# Mutating a minibinder against a bacterial methyltransferase-domain protein

The target is a bacterial methylated-DNA-[protein]-cysteine S-methyltransferase DNA binding domain-containing protein.

Target sequence: MLKAGTANANYQRIWATVKAIPRGKVASYGQIADLAGLPGKARLVGRALGFAPKDLAVPWQRVINSQGKISFPPGSEYFEKQKGLLQSEEVVVLNGRIKLKQFQWQPDLTELLFTLQY

Starting binder sequence: SPTLAEQIVELYKRFAAAVRAGDERAARRYARRFKRGTRRYREEAKKSEKARGIYHIFLYLVRREERFLRELSQ

Folding the sequences together gives this model.
Amino acid sequence: MLKAGTANANYQRIWATVKAIPRGKVASYGQIADLAGLPGKARLVGRALGFAPKDLAVPWQRVINSQGKISFPPGSEYFEKQKGLLQSEEVVVLNGRIKLKQFQWQPDLTELLFTLQY
Amino acid sequence: SPTLAEQIVELYKRFAAAVRAGDERAARRYARRFKRGTRRYREEAKKSEKARGIYHIFLYLVRREERFLRELSQ
């Protein structure tokens, strides 16, 4: 029975899932948790992104809340950084919001099975 | 004969095809069958890490199908 390795494995699954979000698309924290096999653990996704190794180049900017909003306070350093990165990917950000109907990642079954194999 | 996972994948493909065809009744039928198949896959999910991962993908798709169908009614 794994102990500390299980916690590290959860972070690695989260990072791999976030890396799978295509450029120009976004996903919610809950969506990432679901796809990482951790349903109900949206807060863990946020925490894991804070610990992402820089050399993995995890595209944290593509993760937003379920309301389609950037979670950082408007005007804060990370809010502006995330907004700028999303805009560079041609994602429209209006008043800190992204239209999920247009920009939310909707992977098909084949994409999921090939990309997120465990 | 196809494995349980392969049967569930086929149900999802039929759901997607029904949606593309605008056939709402068929889409709802295949979504119900997909959900039922997914619940049956729960026991397979206990047998390996790979099966557990596949099960969570199926669960994600169940929720996405239900959201799509709910919004279609609004």
């Amino acid at each position: 029975m794994l102990k500390a390795g299980t916690a590290n494995a959860n972070y690695q699954r989260i990072w791999a899932t976030v890396k799978a979000i295509p450029r120009g698309k976004v996903a919610s924290y809950g969506q990432i948790a679901d796809l990482a096999g951790l349903p109900g653990k949206a807060r863990l996704v946020g925490r894991a992104l804070g610990f992402a190794p820089k050399d993995l180049a995890v595209p944290w900017q593509r993760v937003i809340n379920s309301q389609g909003k950037i979670s950082f306070p408007p005007g804060s350093e990370y809010f502006e950084k995330q907004k700028g990165l999303l805009q560079s990917e041609e994602v429209v950000v209006l008043n800190g919001r992204i239209k999920l109907k247009q920009f939310q990642w909707q992977p098909d079954l084949t994409e999921l099975l090939f990309t997120l194999q465990y | 004969s196809p494995t349980l996972a392969e049967q569930i994948v086929e149900l999802y493909k039929r759901f997607a095809a029904a949606v593309r065809a605008g056939d709402e009744r068929a889409a709802r039928r295949y979504a119900r069958r997909f959900k039922r198949g997914t619940r049956r896959y729960r026991e397979e999910a206990k047998k390996s890490e790979k099966a557990r991962g596949i099960y969570h993908i199926f669960l994600y798709l169940v929720r996405r199908e239900e959201r799509f169908l709910r919004e279609l009614s609004q």

All structures and binding changes here are computed predictions, unconfirmed by measurement.

## p.Tyr60Arg/p.Leu61Arg

If the binder carried p.Tyr60Arg/p.Leu61Arg, would its predicted binding get stronger?

Result: No, it would weaken. On binder helix 3, Tyr60 hydrogen-bonds to target Gln31 and rests against Asp34, Leu35 and Leu112, while binder Leu61 meets target Leu109 and Leu112. The mutant cannot be placed reliably, but two charges probably suit this leucine-rich surface poorly. The starting design remains the parent, meaning the best design so far.

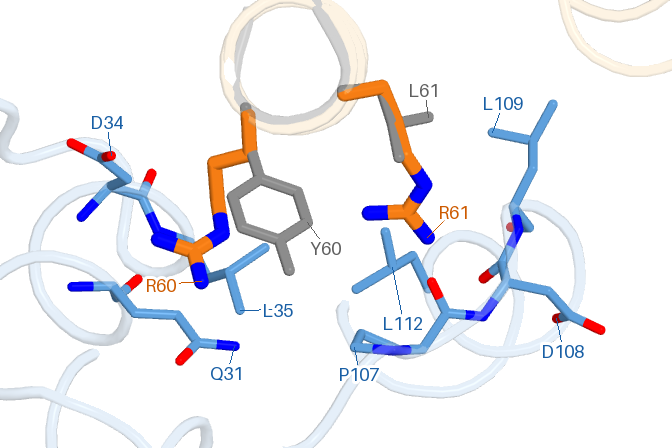
p.Tyr60Arg/p.Leu61Arg overlaid on the parent's pose, with old side chains gray, new ones orange, and target residues, including Gln31, Leu109 and Leu112, blue. Only one of the repeated predictions is pictured each time, with dashes for its possible hydrogen bonds; a bond that most other predictions lack is treated as absent in the text.

## p.Phe58Val/p.Arg64Val

Relative to the parent, is p.Phe58Val/p.Arg64Val predicted to bind more tightly or more loosely?

Result: More loosely. On helix 3, the parent's Phe58 only grazes target Leu109, whereas its Arg64 hydrogen-bonds to target Gln106 and the Pro107 backbone. A valine side chain cannot make those bonds, though the pose is uncertain and either mutation could be responsible.

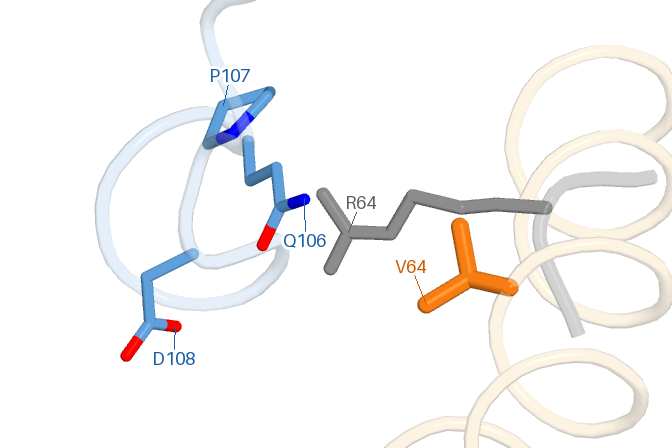
p.Arg64Val beside target Gln106, Pro107 and Asp108.

## p.Arg64Thr

Does p.Arg64Thr outperform the parent in predicted binding?

Result: No, it underperforms. No dependable pose emerges, but threonine is probably too short to reach target Gln106 and Pro107 as arginine does.

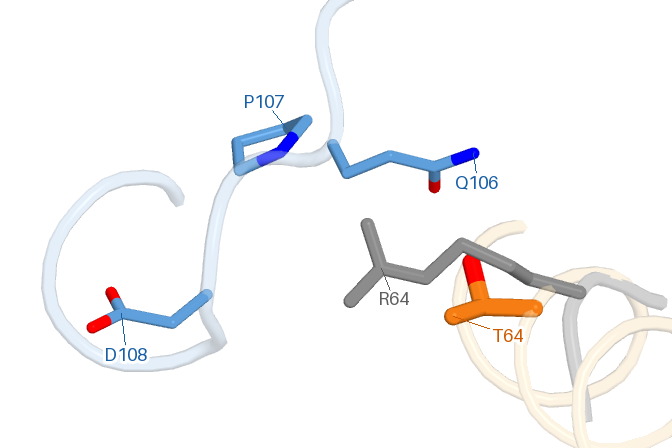
p.Arg64Thr overlaid on the parent's pose, near target Gln106 and Pro107.

## p.Ala5Leu

Is p.Ala5Leu expected to bind the target worse?

Result: No, better, and it becomes the parent. Neither residue at this helix 1 position keeps a steady hold on the target, but binder Phe58 now settles against target Leu109. The larger leucine may act indirectly, by adjusting how the binder's helices fit together.

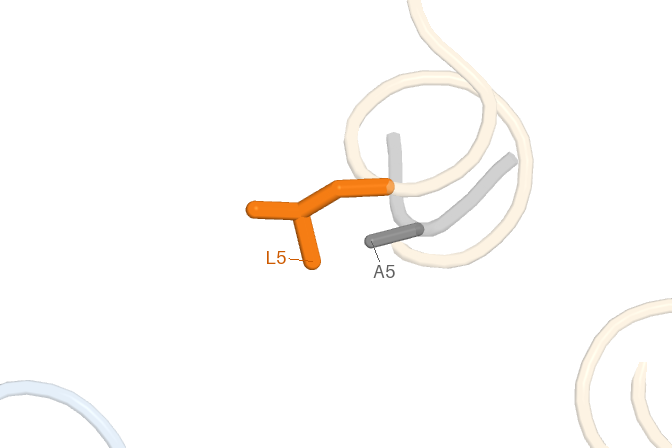
p.Ala5Leu, with no target residue close enough to show.

## p.Ile57Gln

Does p.Ile57Gln represent an improvement in predicted binding?

Result: No, a large regression. Binder Ile57, on helix 3, nestles among target Leu112, Leu113 and Tyr118. The mutant's placement is uncertain, but burying a polar amide in this hydrophobic patch is probably costly.

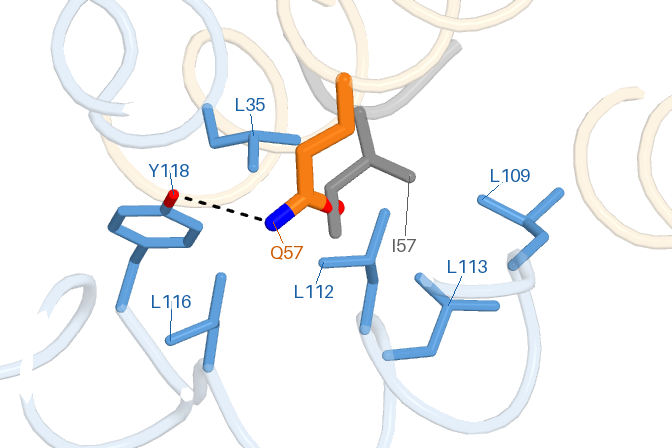
p.Ile57Gln among target Leu112, Leu113 and Tyr118.

## p.Tyr12Met/p.Tyr60Gln

If the binder carried p.Tyr12Met/p.Tyr60Gln, would its modelled binding strengthen?

Result: No, it would weaken greatly. Binder Tyr12, on helix 1, touches target Leu109, and binder Tyr60 spans target Gln31, Leu35 and Leu112. Glutamine can hydrogen-bond but lacks the ring's broad packing surface. With two mutations and no trustworthy pose, the cause stays open.

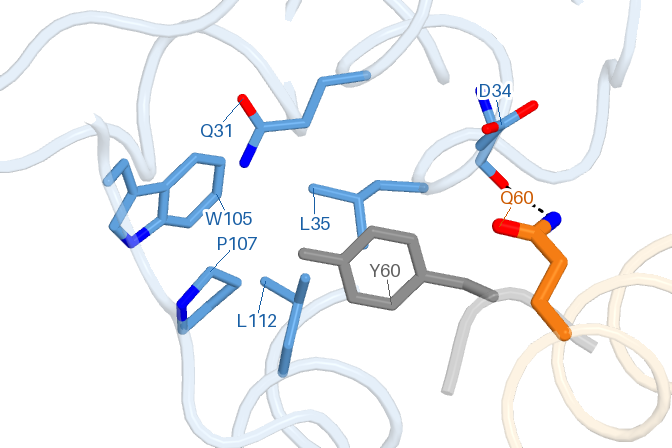
p.Tyr60Gln near target Gln31, Leu35 and Leu112.

## p.Tyr12Asp

Relative to the parent, is p.Tyr12Asp a tighter or a looser binder?

Result: Neither; predicted affinity is about the same, so Tyr12 stays. Aspartate still touches target Leu109. Binder Ile57 gains contact with target Leu116 while binder Arg64 stops packing against target Gln106, shifts that may cancel.

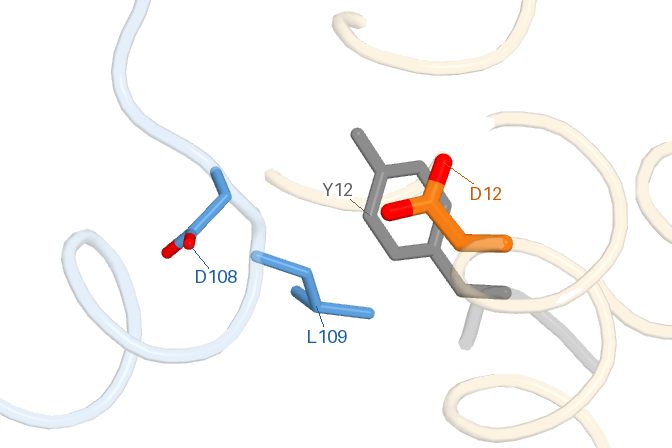
p.Tyr12Asp beside target Asp108 and Leu109.

## p.Gly53Leu

Does p.Gly53Leu outperform the parent in computed binding?

Result: Yes, it outperforms and is carried forward. Glycine on binder helix 3 hardly reaches target Tyr118, whereas leucine lies against both Tyr118 and target Arg13. The added packing, perhaps helped by leucine's preference for helices, appears to outweigh binder Leu61 losing contact with target Leu112.

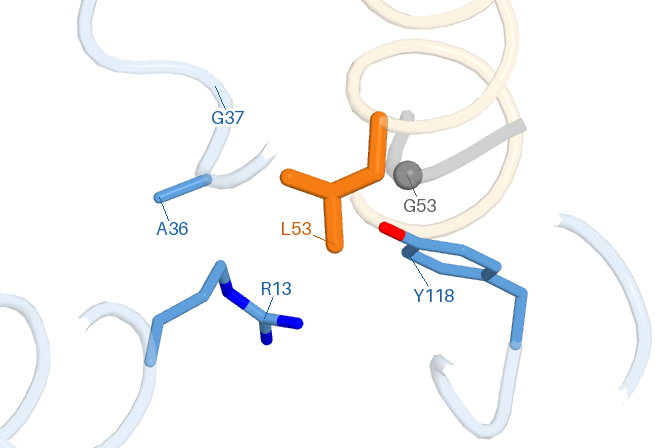
p.Gly53Leu near target Arg13 and Tyr118.

## p.Arg64Gln

Is p.Arg64Gln predicted to bind the target worse?

Result: Yes, far worse. Binder Arg64 lies along target Gln106 and hydrogen-bonds to the Pro107 backbone. Glutamine makes no lasting contact, and binder Tyr60 also loses target Leu112. As with threonine, insufficient reach is a likely cause.

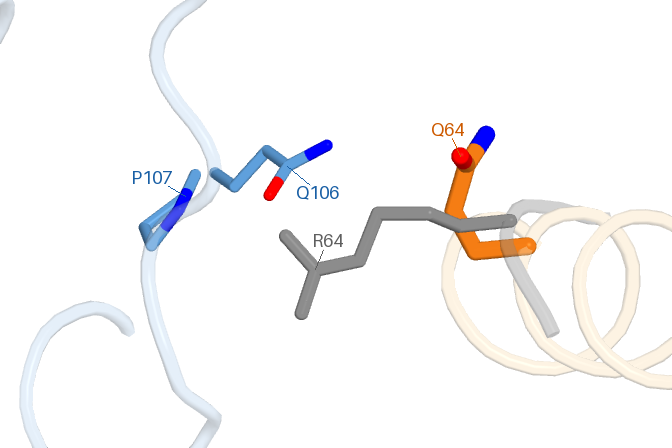
p.Arg64Gln beside target Gln106 and Pro107.

## p.Phe15Tyr/p.Ile57Pro

Does p.Phe15Tyr/p.Ile57Pro improve predicted binding?

Result: No, it is a large regression. The parent's Phe15, on helix 1, has no consistent target contact, while its Ile57 meets target Leu112 and Leu116. Proline could distort helix 3, but the pose is unresolved and neither mutation is tested alone.

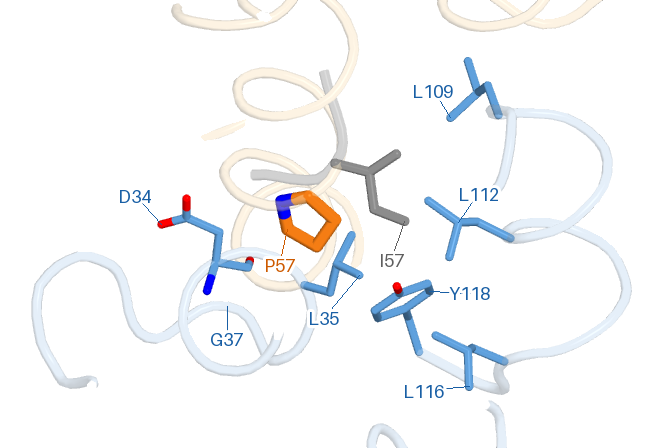
p.Ile57Pro near target Leu112, Leu116 and Tyr118.

## p.Tyr12Asp/p.Phe58Met

If the binder carried p.Tyr12Asp/p.Phe58Met, would its predicted binding get stronger?

Result: Yes, much stronger, and both mutations join the parent. Binder Asp12 keeps tyrosine's contact with target Leu109 and adds a hydrogen bond to its backbone, despite the nearby negative charge of target Asp108. Binder Met58 gives up phenylalanine's contact with Leu109.

Elsewhere, binder Ile54 gains target Tyr118, and target Leu112 trades binder Tyr60 for Leu61. Since p.Tyr12Asp alone is neutral earlier, its value may depend on Met58, Leu53 or both.

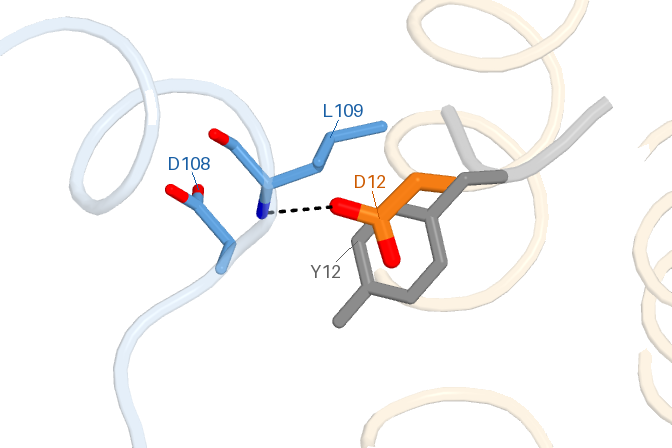
p.Tyr12Asp with target Asp108 and Leu109.

## p.Ile57Ala/p.Arg64Tyr

Relative to the parent, is p.Ile57Ala/p.Arg64Tyr a tighter or a looser binder?

Result: Neither; computed affinity roughly matches, and the parent stays. Alanine only brushes target Leu112 and Tyr118, where isoleucine packs. Binder Tyr64 loses arginine's bond to target Pro107 but touches and hydrogen-bonds to Gln106, and binder Met58 reaches target Leu109. These gains may offset the lost packing.

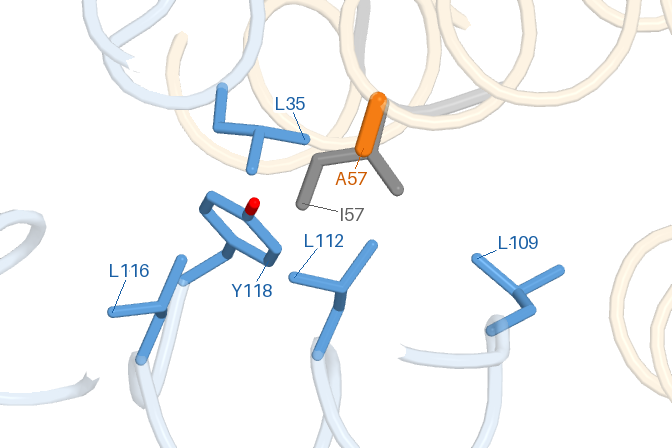
p.Ile57Ala near target Leu35, Leu112 and Tyr118.

## p.Tyr60Asn/p.Arg63His

Does p.Tyr60Asn/p.Arg63His outperform the parent in predicted binding?

Result: No, it underperforms badly. Binder Asn60 hydrogen-bonds to target Asp34 but loses tyrosine's contacts with Gln31 and Leu35. One helical turn along, binder His63 loses arginine's salt bridge to Asp34. Either loss could matter, and new contacts, such as binder Lys13 with target Thr110, evidently do not compensate.

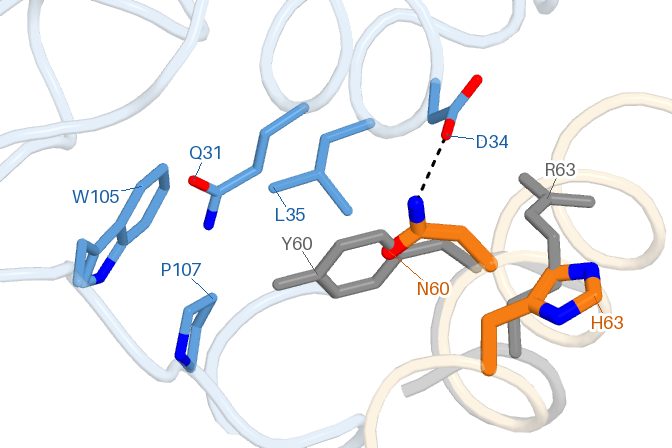
p.Tyr60Asn/p.Arg63His facing target Gln31, Asp34 and Leu35.

## p.Asp12Tyr

Is p.Asp12Tyr expected to bind the target worse?

Result: Yes, far worse. The restored tyrosine rests against target Asp108 and Leu109 but lacks the backbone hydrogen bond, and binder Leu61 loses target Leu112. This reversal isolates Asp12 as important in this parent, and suggests that its bond outweighs the charge repulsion.

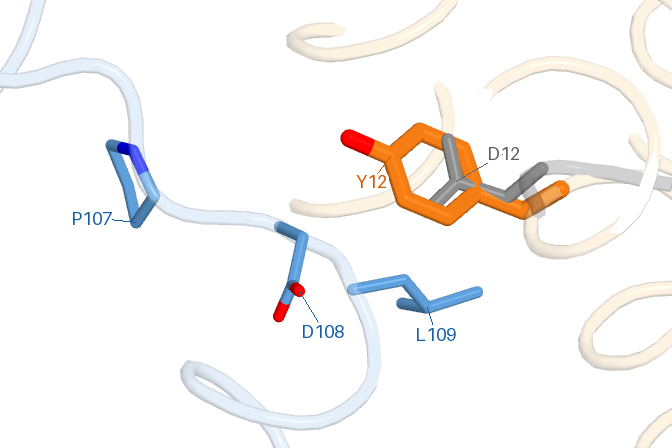
p.Asp12Tyr beside target Pro107, Asp108 and Leu109.

## p.Arg52Leu

Does p.Arg52Leu represent an improvement in modelled binding?

Result: No; it is neither better nor worse, so Arg52 stays. This helix 3 arginine sits near the like-charged target Arg13 and hydrogen-bonds to the target's Gly37 backbone. Leucine makes no stable contact, so relief from repulsion may balance the lost bond.

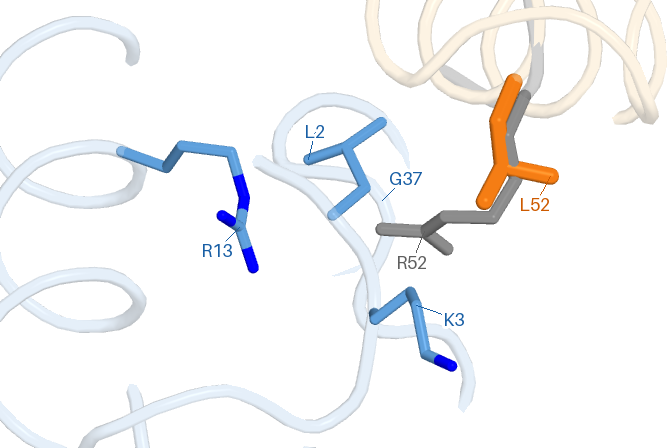
p.Arg52Leu near target Arg13 and Gly37.

## p.Val9Phe/p.His56Tyr

If the binder carried p.Val9Phe/p.His56Tyr, would its predicted binding strengthen?

Result: No, it would weaken sharply. Position 9 on helix 1 still meets target Leu109, and position 56 on helix 3 still covers target Gly37 and Pro39. However, binder Ile54 and Leu61 lose target Tyr118 and Leu112, respectively. One or both bulkier residues may push the surfaces apart.

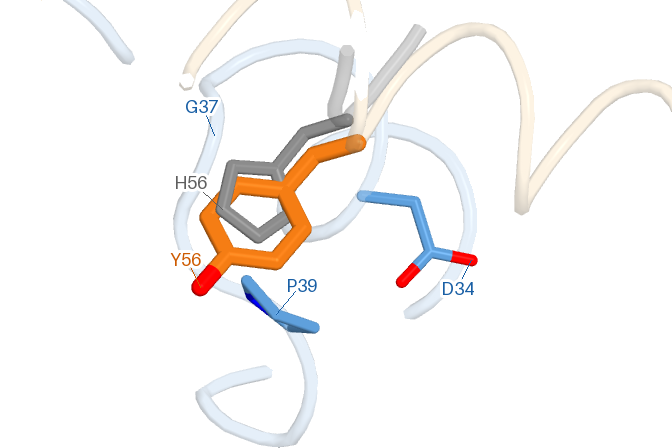
p.His56Tyr beside target Gly37 and Pro39.

## p.Leu53Glu

Relative to the parent, is p.Leu53Glu predicted to bind more tightly or more loosely?

Result: Far more loosely. Glutamate replaces leucine's packing against target Arg13 with a salt bridge and adds a hydrogen bond to target Tyr118, while binder Arg52 loses its bond to target Gly37. These contacts do not readily explain the drop; stripping water from the charge may cost more than the new bonds return.

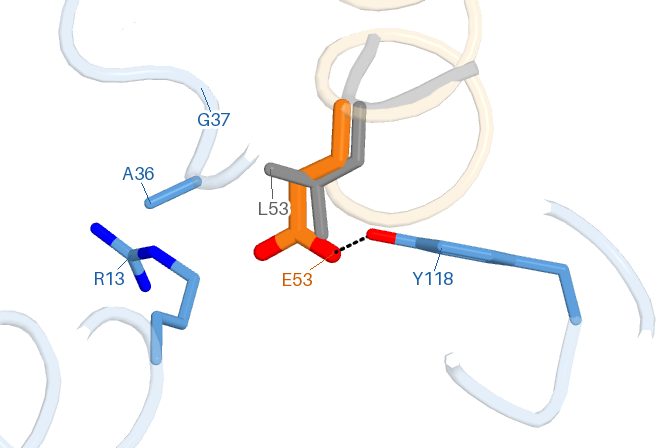
p.Leu53Glu near target Arg13, Gly37 and Tyr118.

## What does this target want from a binder?

The best design carries p.Ala5Leu/p.Tyr12Asp/p.Gly53Leu/p.Phe58Met and is predicted to bind far better than the start.

Final sequence: SPTLLEQIVELDKRFAAAVRAGDERAARRYARRFKRGTRRYREEAKKSEKARLIYHIMLYLVRREERFLRELSQ

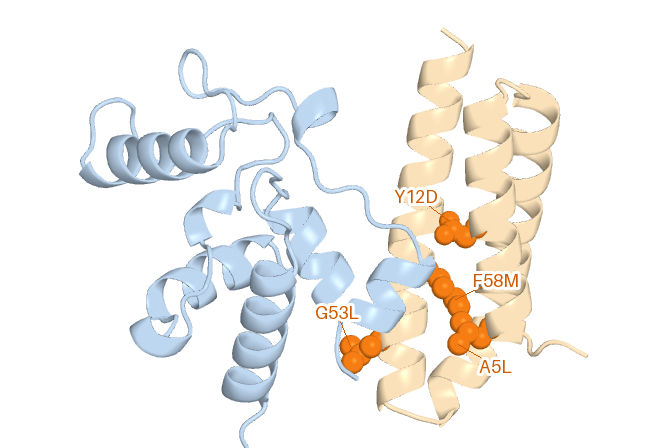
The final complex, with the target pale blue, the binder pale orange and the mutated side chains as orange spheres.

The predictions favor a hydrophobic face on binder helix 3: Leu53 against target Arg13 and Tyr118, and binder Ile54, Ile57 and Leu61 across target Leu109, Leu112, Leu113 and Tyr118. Around it, they favor binder Tyr60 over target Gln31 and Leu35, binder Arg63 paired with target Asp34, and a side chain at 64 that reaches target Gln106, either arginine or possibly tyrosine.

On helix 1, they favor Leu5, probably as indirect support, and, alongside Leu53 and Met58, Asp12 bonded to the backbone of target Leu109. Binder position 52 accepts arginine or leucine.

The predictions discourage glutamate at binder position 53, glutamine at 57, and threonine or glutamine at 64. Paired mutations also argue, less directly, against proline at 57, charge at 61, replacing Tyr60, and enlarging 9 and 56 together.